# Reworking a nanobody against a Nitrospirales zinc-dependent peptidase

The starting design was a 118-residue nanobody (VHH), modelled against a zinc-dependent peptidase from Nitrospirales.

Target sequence: MFGFINGLLRRSHRERLRFAKFPSHWLEILKTNVPLYTQLSASDQDQLKWRVQVFLAEKRFEGCGGLTITDEMIVTIAGHACLLLLRRDTDFYPELYSILLYPSAFLVPVKRDFGDAPGIVHEGVDALCGEAWPTGAIVLSWDEVCKASLDDRDGTNVTVHEFAHLLDMEGGAADGTPILRNHKQYMGWVKVFEAEFQYLRRARRRGRSTVLDKYGTEHPAEFFAVATEAFFENPTALKQQHSALYSAIKGYYQQDPVMWLFRKK

Starting nanobody: QWQLVESGGGLVQAGGSLRLSCTASGFDFDIYYLGWYRQTAGNEREWVAFIRDDGSTKYADSVKGRFTISRDNAKNTVYLQMNSLKPEDTAVYYCAAVHGYDIRRQHWGQGTPVTVSS

The predicted pose of the binder on its target:
Amino acid sequence: MFGFINGLLRRSHRERLRFAKFPSHWLEILKTNVPLYTQLSASDQDQLKWRVQVFLAEKRFEGCGGLTITDEMIVTIAGHACLLLLRRDTDFYPELYSILLYPSAFLVPVKRDFGDAPGIVHEGVDALCGEAWPTGAIVLSWDEVCKASLDDRDGTNVTVHEFAHLLDMEGGAADGTPILRNHKQYMGWVKVFEAEFQYLRRARRRGRSTVLDKYGTEHPAEFFAVATEAFFENPTALKQQHSALYSAIKGYYQQDPVMWLFRKK
Amino acid sequence: QWQLVESGGGLVQAGGSLRLSCTASGFDFDIYYLGWYRQTAGNEREWVAFIRDDGSTKYADSVKGRFTISRDNAKNTVYLQMNSLKPEDTAVYYCAAVHGYDIRRQHWGQGTPVTVSS
């Protein structure tokens, strides 16, 4: 009963946000720190801005390790996270409630009972330094998030990586297979992803460089997240070197970043 | 199953040098960030130096210009070269491996004591 009423109120609030003015300083943050924003069509830019407003209205940001949360931080993270949602009509990461942001990875406290689950905090734990990591939180570092705003396009984006795990989890388990539209897409996905995962593992053993970050060899869930990073950050090389993988990911996200690069030219 | 083992600690005179080593096993060393931390009795752990998987480094202000972190992925080893040591550098030094994407995932060594006498 309360879940149904809250769902109706949330949808109504989301629709009202379509008419809210998008702050000009938030727009400047998107242009600076989420460079893919500038490559989107005008319609897709409007969709991203609306999704950023929804995300920032529904998610809590908490500064940790002495960090004071700023508009630059929240808009940067929301911009990258909502890029993954751009062509979806589904919810906004419904298991995510909060983002805990540290200044740097080296300031994250030691956890007493940390499990090895990727992405979101599934079981609330206390850090040894007295900070709590509640269930439904993602833990990020601002300096690693900022690396994605660099114009060198090194193919990595920690924010995209972590939010891809949330999409993977929608399928019930972090196994590298998000919710797909039908059985045919599922069978094609599994075949392509298994082949590409094993290819990356072989390439890494032989010391060969690939467009896919070597971290993708750790687990199929990490492979999906790494492939999502490469899809958005280095789409031309991914399409050229891994055309079947590119096509599968394009079918999932309903986006074609290679075409964005041609439009810009 | 995973392990980090520090070595190279000991007693040294002020102005001297030590090289700490930390050898890893049981995890994908070359995709982790590596760091050195130190702790004195009754105090919080203090970050000292950090090296990413791409080789980029960062140092605490108190050690800049005196300490150098490096890594050798073929040997699964991270090093801390400590020069111009001061009595305030006296601590137990810990090696840590921190996952670059999921920064909650960390592996820690047991520590090696360093004493700098005046």
């Amino acid at each position: 009963m309360f879940g149904f009423i809250n769902g109706l109120l949330r949808r109504s609030h989301r629709e009202r946000l379509r008419f809210a003015k998008f702050p000009s300083h938030w727009l400047e943050i998107l242009k600076t720190n989420v460079p893919l924003y500038t490559q989107l069509s005008a319609s897709d830019q409007d969709q991203l801005k609306w999704r950023v407003q929804v995300f920032l209205a529904e998610k809590r940001f908490e500064g940790c390790g002495g960090l004071t949360i700023t508009d630059e931080m929240i808009v940067t993270i929301a911009g990258h996270a909502c890029l993954l949602l751009l062509r979806r009509d589904t919810d906004f990461y419904p298991e995510l409630y909060s983002i805990l942001l540290y200044p740097s990875a080296f300031l994250v406290p030691v956890k007493r009972d940390f499990g090895d689950a990727p992405g979101i905090v599934h079981e609330g734990v206390d850090a040894l330094c007295g900070e709590a990591w509640p269930t439904g939180a993602i833990v990020l570092s601002w300096d690693e998030v900022c690396k994605a705003s660099l114009d060198d396009r090194d193919g990595t984006n920690v924010t995209v990586h972590e939010f891809a795990h949330l999409l993977d989890m929608e399928g019930g388990a972090a196994d590298g297979t998000p919710i797909l539209r039908n059985h045919k897409q599922y069978m094609g996905w599994v075949k392509v992803f298994e082949a590409e995962f094993q290819y990356l593992r072989r390439a890494r053993r032989r010391g060969r460089s690939t467009v896919l970050d070597k971290y993708g060899t750790e687990h199929p869930a990490e492979f999906f997240a790494v492939a999502t990073e490469a899809f958005f950050e280095n789409p031309t090389a991914l399409k050229q070197q891994h055309s079947a993988l590119y096509s599968a990911i394009k079918g999932y996200y309903q986006q074609d970043p290679v075409m964005w690069l041609f439009r810009k030219k | 199953q995973w392990q980090l083992v520090e070595s190279g600690g000991g007693l040294v005179q002020a102005g001297g040098s030590l090289r700490l080593s930390c050898t890893a096993s049981g995890f994908d060393f070359d995709i982790y960030y590596l760091g050195w931390y130190r702790q004195t009795a009754g105090n919080e752990r203090e970050w000292v130096a950090f090296i990413r998987d791409d080789g980029s480094t960062k140092y605490a202000d108190s050690v800049k210009g005196r300490f150098t972190i490096s890594r050798d992925n073929a040997k699964n080893t991270v090093y801390l070269q400590m020069n111009s040591l001061k009595p305030e550098d006296t601590a137990v030094y810990y090696c840590a491996a921190v996952h670059g994407y999921d920064i909650r995932r960390q592996h820690w060594g047991q520590g090696t004591p360093v004493t700098v006498s005046s």

Every structure and binding outcome here was computed, not measured in an experiment. Numbering runs sequentially along each chain, without an antibody scheme.

In the nanobody's CDR3, Y101 lay against target V158, H161, Y215 and E229, while I103 and R104 covered a largely hydrophobic area around target V139. Nanobody Y37, W47, F50 and K58 surrounded target F106. Salt bridges linked D28 in CDR1 to target R204, and R52 in CDR2 to target D143 and E144. This design served as the first lead, and all swaps were made in the nanobody.

## D28I

Predicted binding strength for the D28I variant seemed level with the starting design. Aspartate had paired with target R204 but also sat near the like-charged E218. Isoleucine rested against both, with a hydrogen bond from its backbone to E218, and nanobody D30 gained a salt bridge to target K214. Gains and losses may have cancelled, and the swap was not kept.

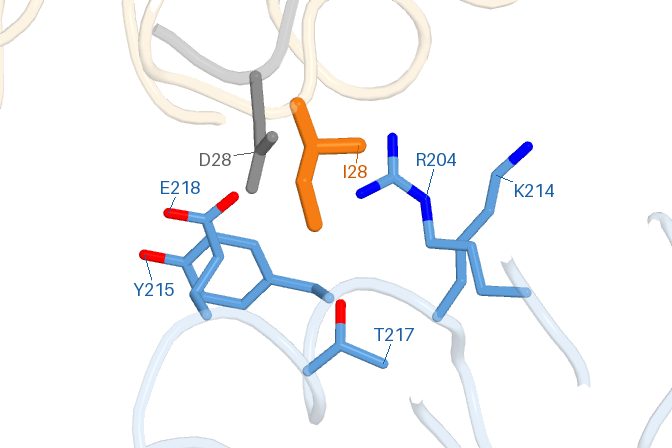
D28I near target R204, K214 and E218, with the old side chain gray, the new one orange and target residues blue. In every panel, a dashed line is a polar contact in that particular model; the description keeps to bonds found in a majority of the models.

## D54W + D102M

The D54W + D102M change badly hurt predicted binding. D54 in CDR2 had made no lasting contact, and D102 in CDR3 had only grazed target P118, G119 and E162. The variant could not be placed reliably on the target, so the contacts neither explained the loss nor singled out either swap.

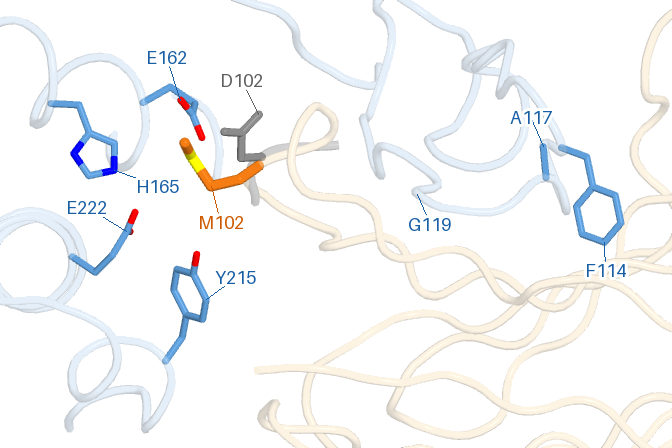
D102M among target residues including G119, E162, H165 and Y215.

## G100R

The G100R variant looked like a better binder than the current lead in the predictions. This CDR3 glycine had merely brushed target E144 and V158, whereas arginine reached target D213 and formed a salt bridge. A long, positive side chain plausibly suited such acidic surroundings. G100R was carried forward.

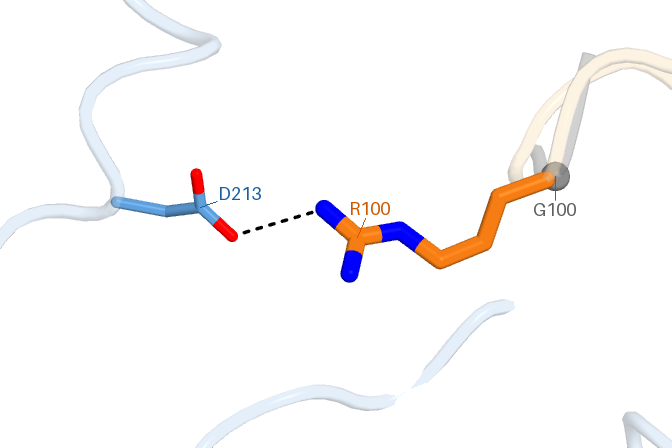
G100R shown with target D213.

## V98T + R100W

Computed binding strength for V98T + R100W came out far lower than for the current lead, and the model gave no dependable placement. V98 in CDR3 had made only glancing contact with target A105, while R100 had paired with target D213. Trading that charge for a bulky ring was a possible cause, though neither swap was tested alone.

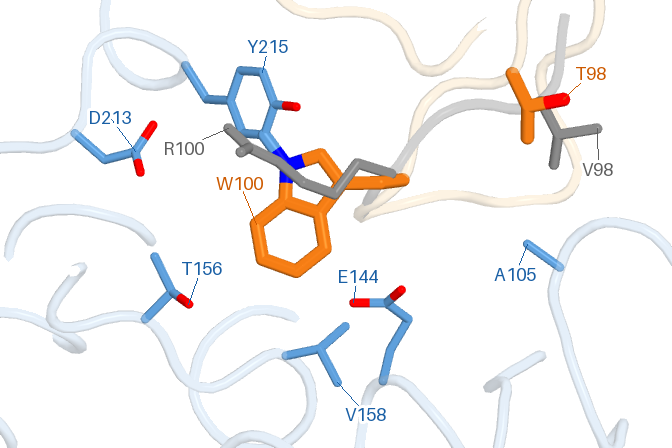
V98T and R100W with target A105, E144, V158 and D213.

## Y33H + Y101H

The Y33H + Y101H change was predicted to hurt binding severely. In CDR1, H33 kept the hydrogen bond to target E144 but lost touch with A105. In CDR3, the lead's Y101 had leaned on target H161, Y215 and E229 and hydrogen-bonded to D213, while histidine retained only H161. Shrinking both rings probably left too much surface uncovered.

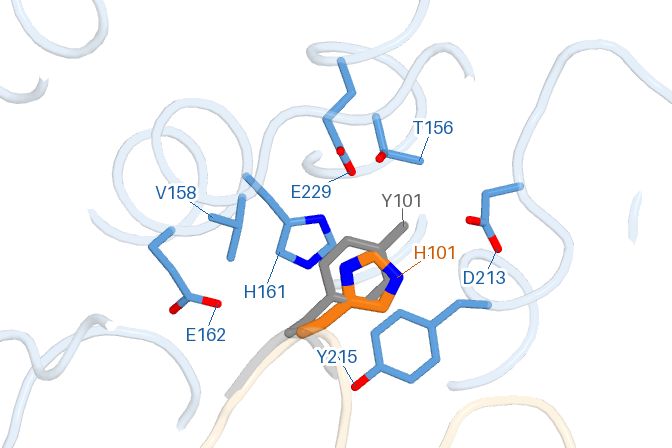
Y101H beside target H161, D213, Y215 and E229.

## R52K + Y101L

The R52K + Y101L variant was modelled as a worse binder than the current lead. K52 preserved the salt bridges to target D143 and E144, but L101 touched only target H161. Nanobody R104 also lost its contacts with target F114 and A117. Leucine, shorter than tyrosine and without a polar tip, seemed the likelier culprit, although the pair left that unproven.

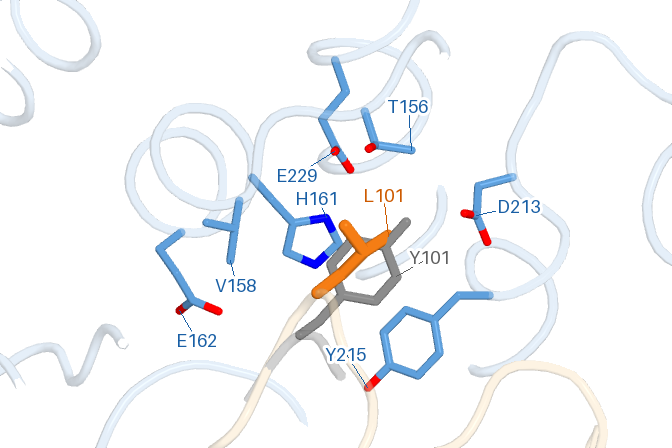
Y101L with target H161, D213, Y215 and E229 around it.

## R105M

Expected binding strength for R105M was lower than for the current lead. This CDR3 arginine had lain against target F114 and hydrogen-bonded to Y215, while methionine found no steady partner. Its length and flexibility apparently could not substitute for arginine's hydrogen-bonding head group.

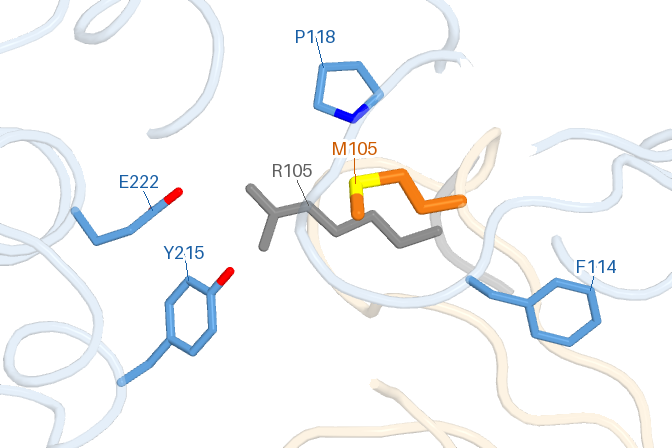
R105M alongside target F114, P118, Y215 and E222.

## F50M + R104M

The F50M + R104M change hurt computed binding. In CDR2, M50 stayed against target F106 but gave up A105. In CDR3, M104 kept target W133 and V139 but lost F114 and the hydrogen bond to the A117 backbone. Gains elsewhere, including a salt bridge from nanobody D30 to target K214, apparently did not compensate. The blame could not be divided between the swaps.

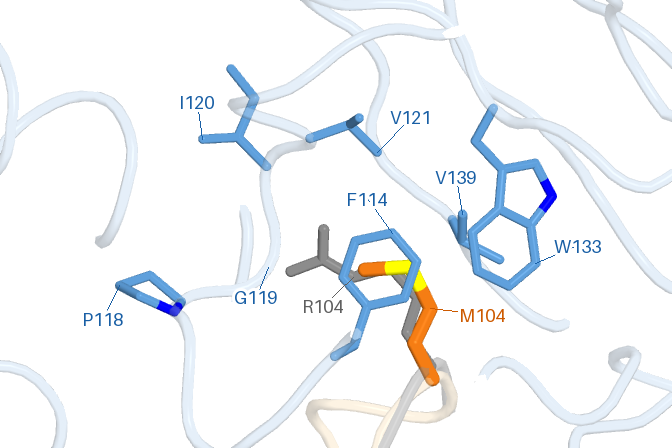
R104M near target F114, W133 and V139.

## Y101H

Y101H alone looked like a worse binder than the current lead in the model. Histidine kept target H161, Y215 and the hydrogen bond to D213, but no longer reached E229, which suggested that reach mattered here. The drop was smaller than when Y33H had accompanied it.

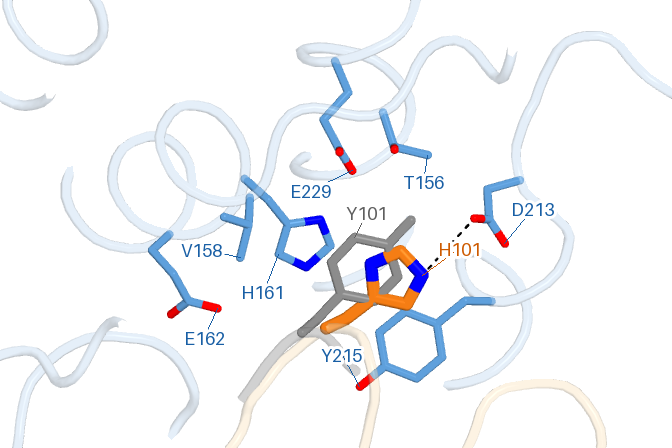
Y101H shown with target H161, D213, Y215 and E229.

## I31L + Y101F

Predicted binding strength for I31L + Y101F fell below that of the current lead. L31 in CDR1 touched target Y215, as isoleucine had. F101 nestled among target T156, H161, D213 and Y215, but lost the D213 hydrogen bond and the E229 contact. This fitted a need for a polar tip near those acids, though I31L may have contributed.

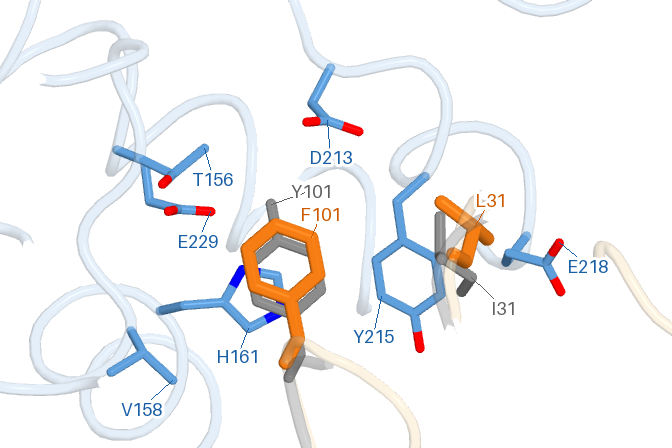
I31L and Y101F with target H161, D213, Y215 and E229.

## F50T

The F50T change was expected to hurt binding. Threonine still met target F106 but not A105. Nanobody Y33 also lost target A105, and nanobody K58 lost target F106, although nanobody V98 and Y37 picked up contacts with that pair. Methionine had missed A105 too, so the broad phenyl ring probably filled this space better than either replacement.

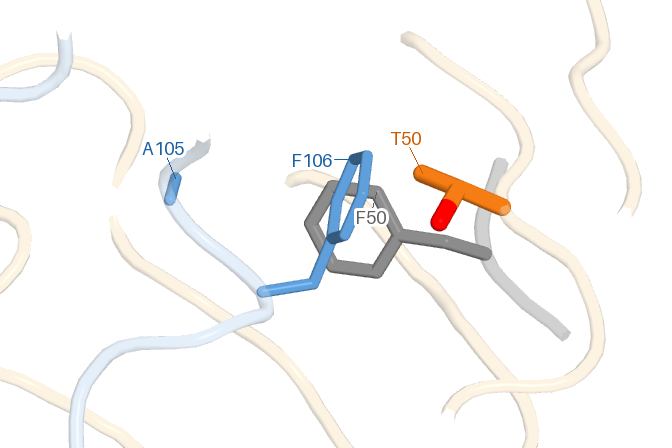
F50T next to target A105 and F106.

## Y33H + Q106P

The Y33H + Q106P variant looked neither better nor worse than the current lead in predicted binding. H33 kept only its hydrogen bond to target E144, and proline in CDR3 removed the one to the target V108 backbone. Some contacts with target Y215 and A105 went too. However, nanobody D53 gained a salt bridge to target K147, and nanobody R100 settled against target E144 and V158, perhaps offsetting the losses. Neither swap was kept.

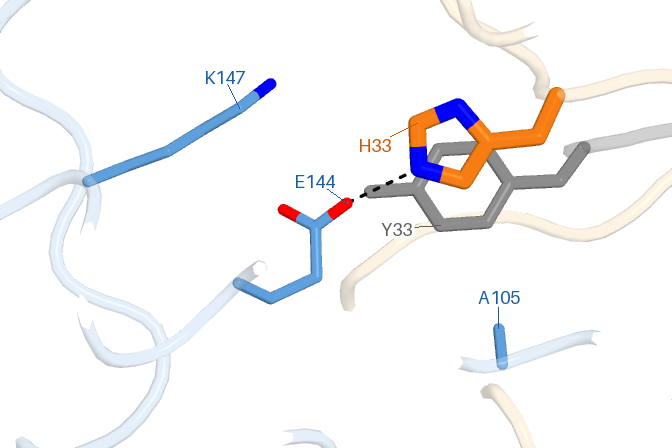
Y33H beside target A105, E144 and K147.

## Y101K + R104G

Modelled binding strength for Y101K + R104G seemed higher than for the current lead. Lysine ran along target T156, V158, H161 and Y215 and formed salt bridges with D213 and E229. Its hydrocarbon stem and charged tip plausibly supplied what histidine, leucine and phenylalanine had not. G104 only skimmed target F114, W133 and V139, and lost arginine's hydrogen bond to the A117 backbone.

The nanobody also shifted, its R45 meeting target V110 while its R52 and R100 lost their salt bridges to target E144 and D213, respectively. Glycine may have helped by loosening the loop, so lysine could not take sole credit. Both swaps joined G100R in the lead.

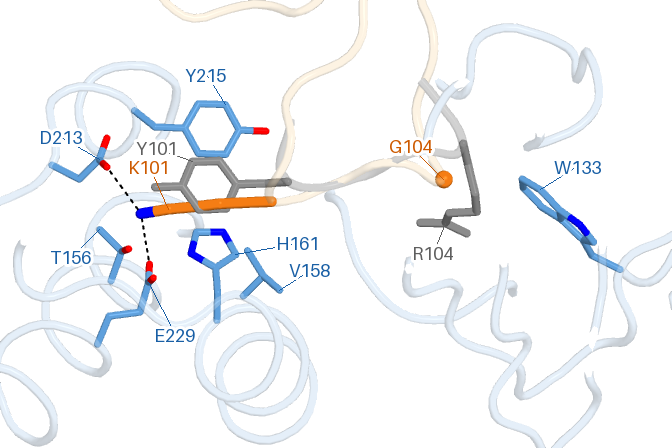
Y101K and R104G with target W133, H161, D213, Y215 and E229.

## D28I + K58N

The D28I + K58N change helped predicted binding. I28 gave up the salt bridge to target R204 but lay along R204, K214 and E218, whose long side chains offer nonpolar surface, and its backbone hydrogen-bonded to E218. N58 in CDR2 touched target F106, as lysine had. Nanobody R52 lost its salt bridge to target D143, but also its unfavorable closeness to K147.

D28I had been neutral in the starting design, so the gain could have come from K58N, the altered pose or their combination. Both swaps were kept.

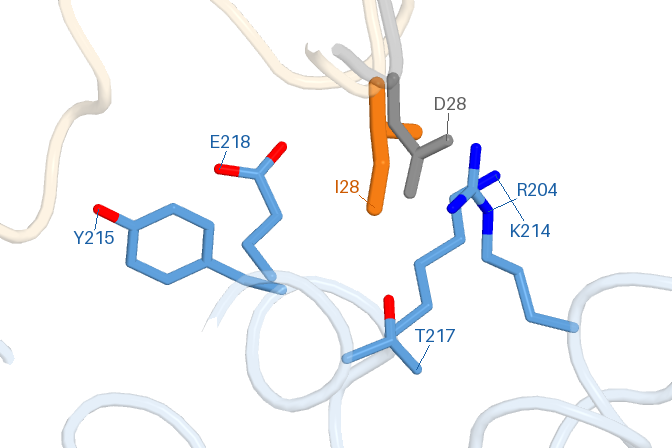
D28I with target R204, K214, Y215, T217 and E218.

## What this target wants from a binder

The best design overall carried D28I + K58N + G100R + Y101K + R104G. It was predicted to bind far better than the start, with a confidently modelled interface.

Final nanobody: QWQLVESGGGLVQAGGSLRLSCTASGFIFDIYYLGWYRQTAGNEREWVAFIRDDGSTNYADSVKGRFTISRDNAKNTVYLQMNSLKPEDTAVYYCAAVHRKDIGRQHWGQGTPVTVSS

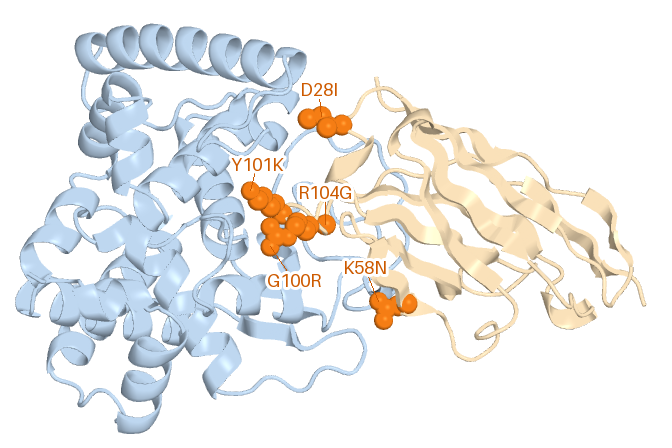
The whole final complex, with the target pale blue, the nanobody pale orange and side chains that differ from the start as orange spheres.

The predictions favored long, positive side chains at nanobody positions 100 and 101, facing the target's acids. In the final model, K101 paired with target D213 and E229, while R100 had switched to target E144. They also favored keeping nanobody R105, which ended up hydrogen-bonded to the target G115 backbone, and the aromatic F50 over target A105 and F106.

Nanobody Y37 and W47 at target F106, and I103 between target V108 and V139, held contacts in both the starting and final models but were never varied. The best design had a hydrophobic residue at nanobody position 28, a neutral polar one at 58 and glycine at 104, though each appeared in an improvement only as part of a pair.

The predictions argued against threonine at nanobody position 50, methionine at 105 and histidine at 101. With less certainty, because the swaps were paired, they also disfavored nonpolar residues at 101 and bulky hydrophobic replacements for nanobody D54, R100 or D102.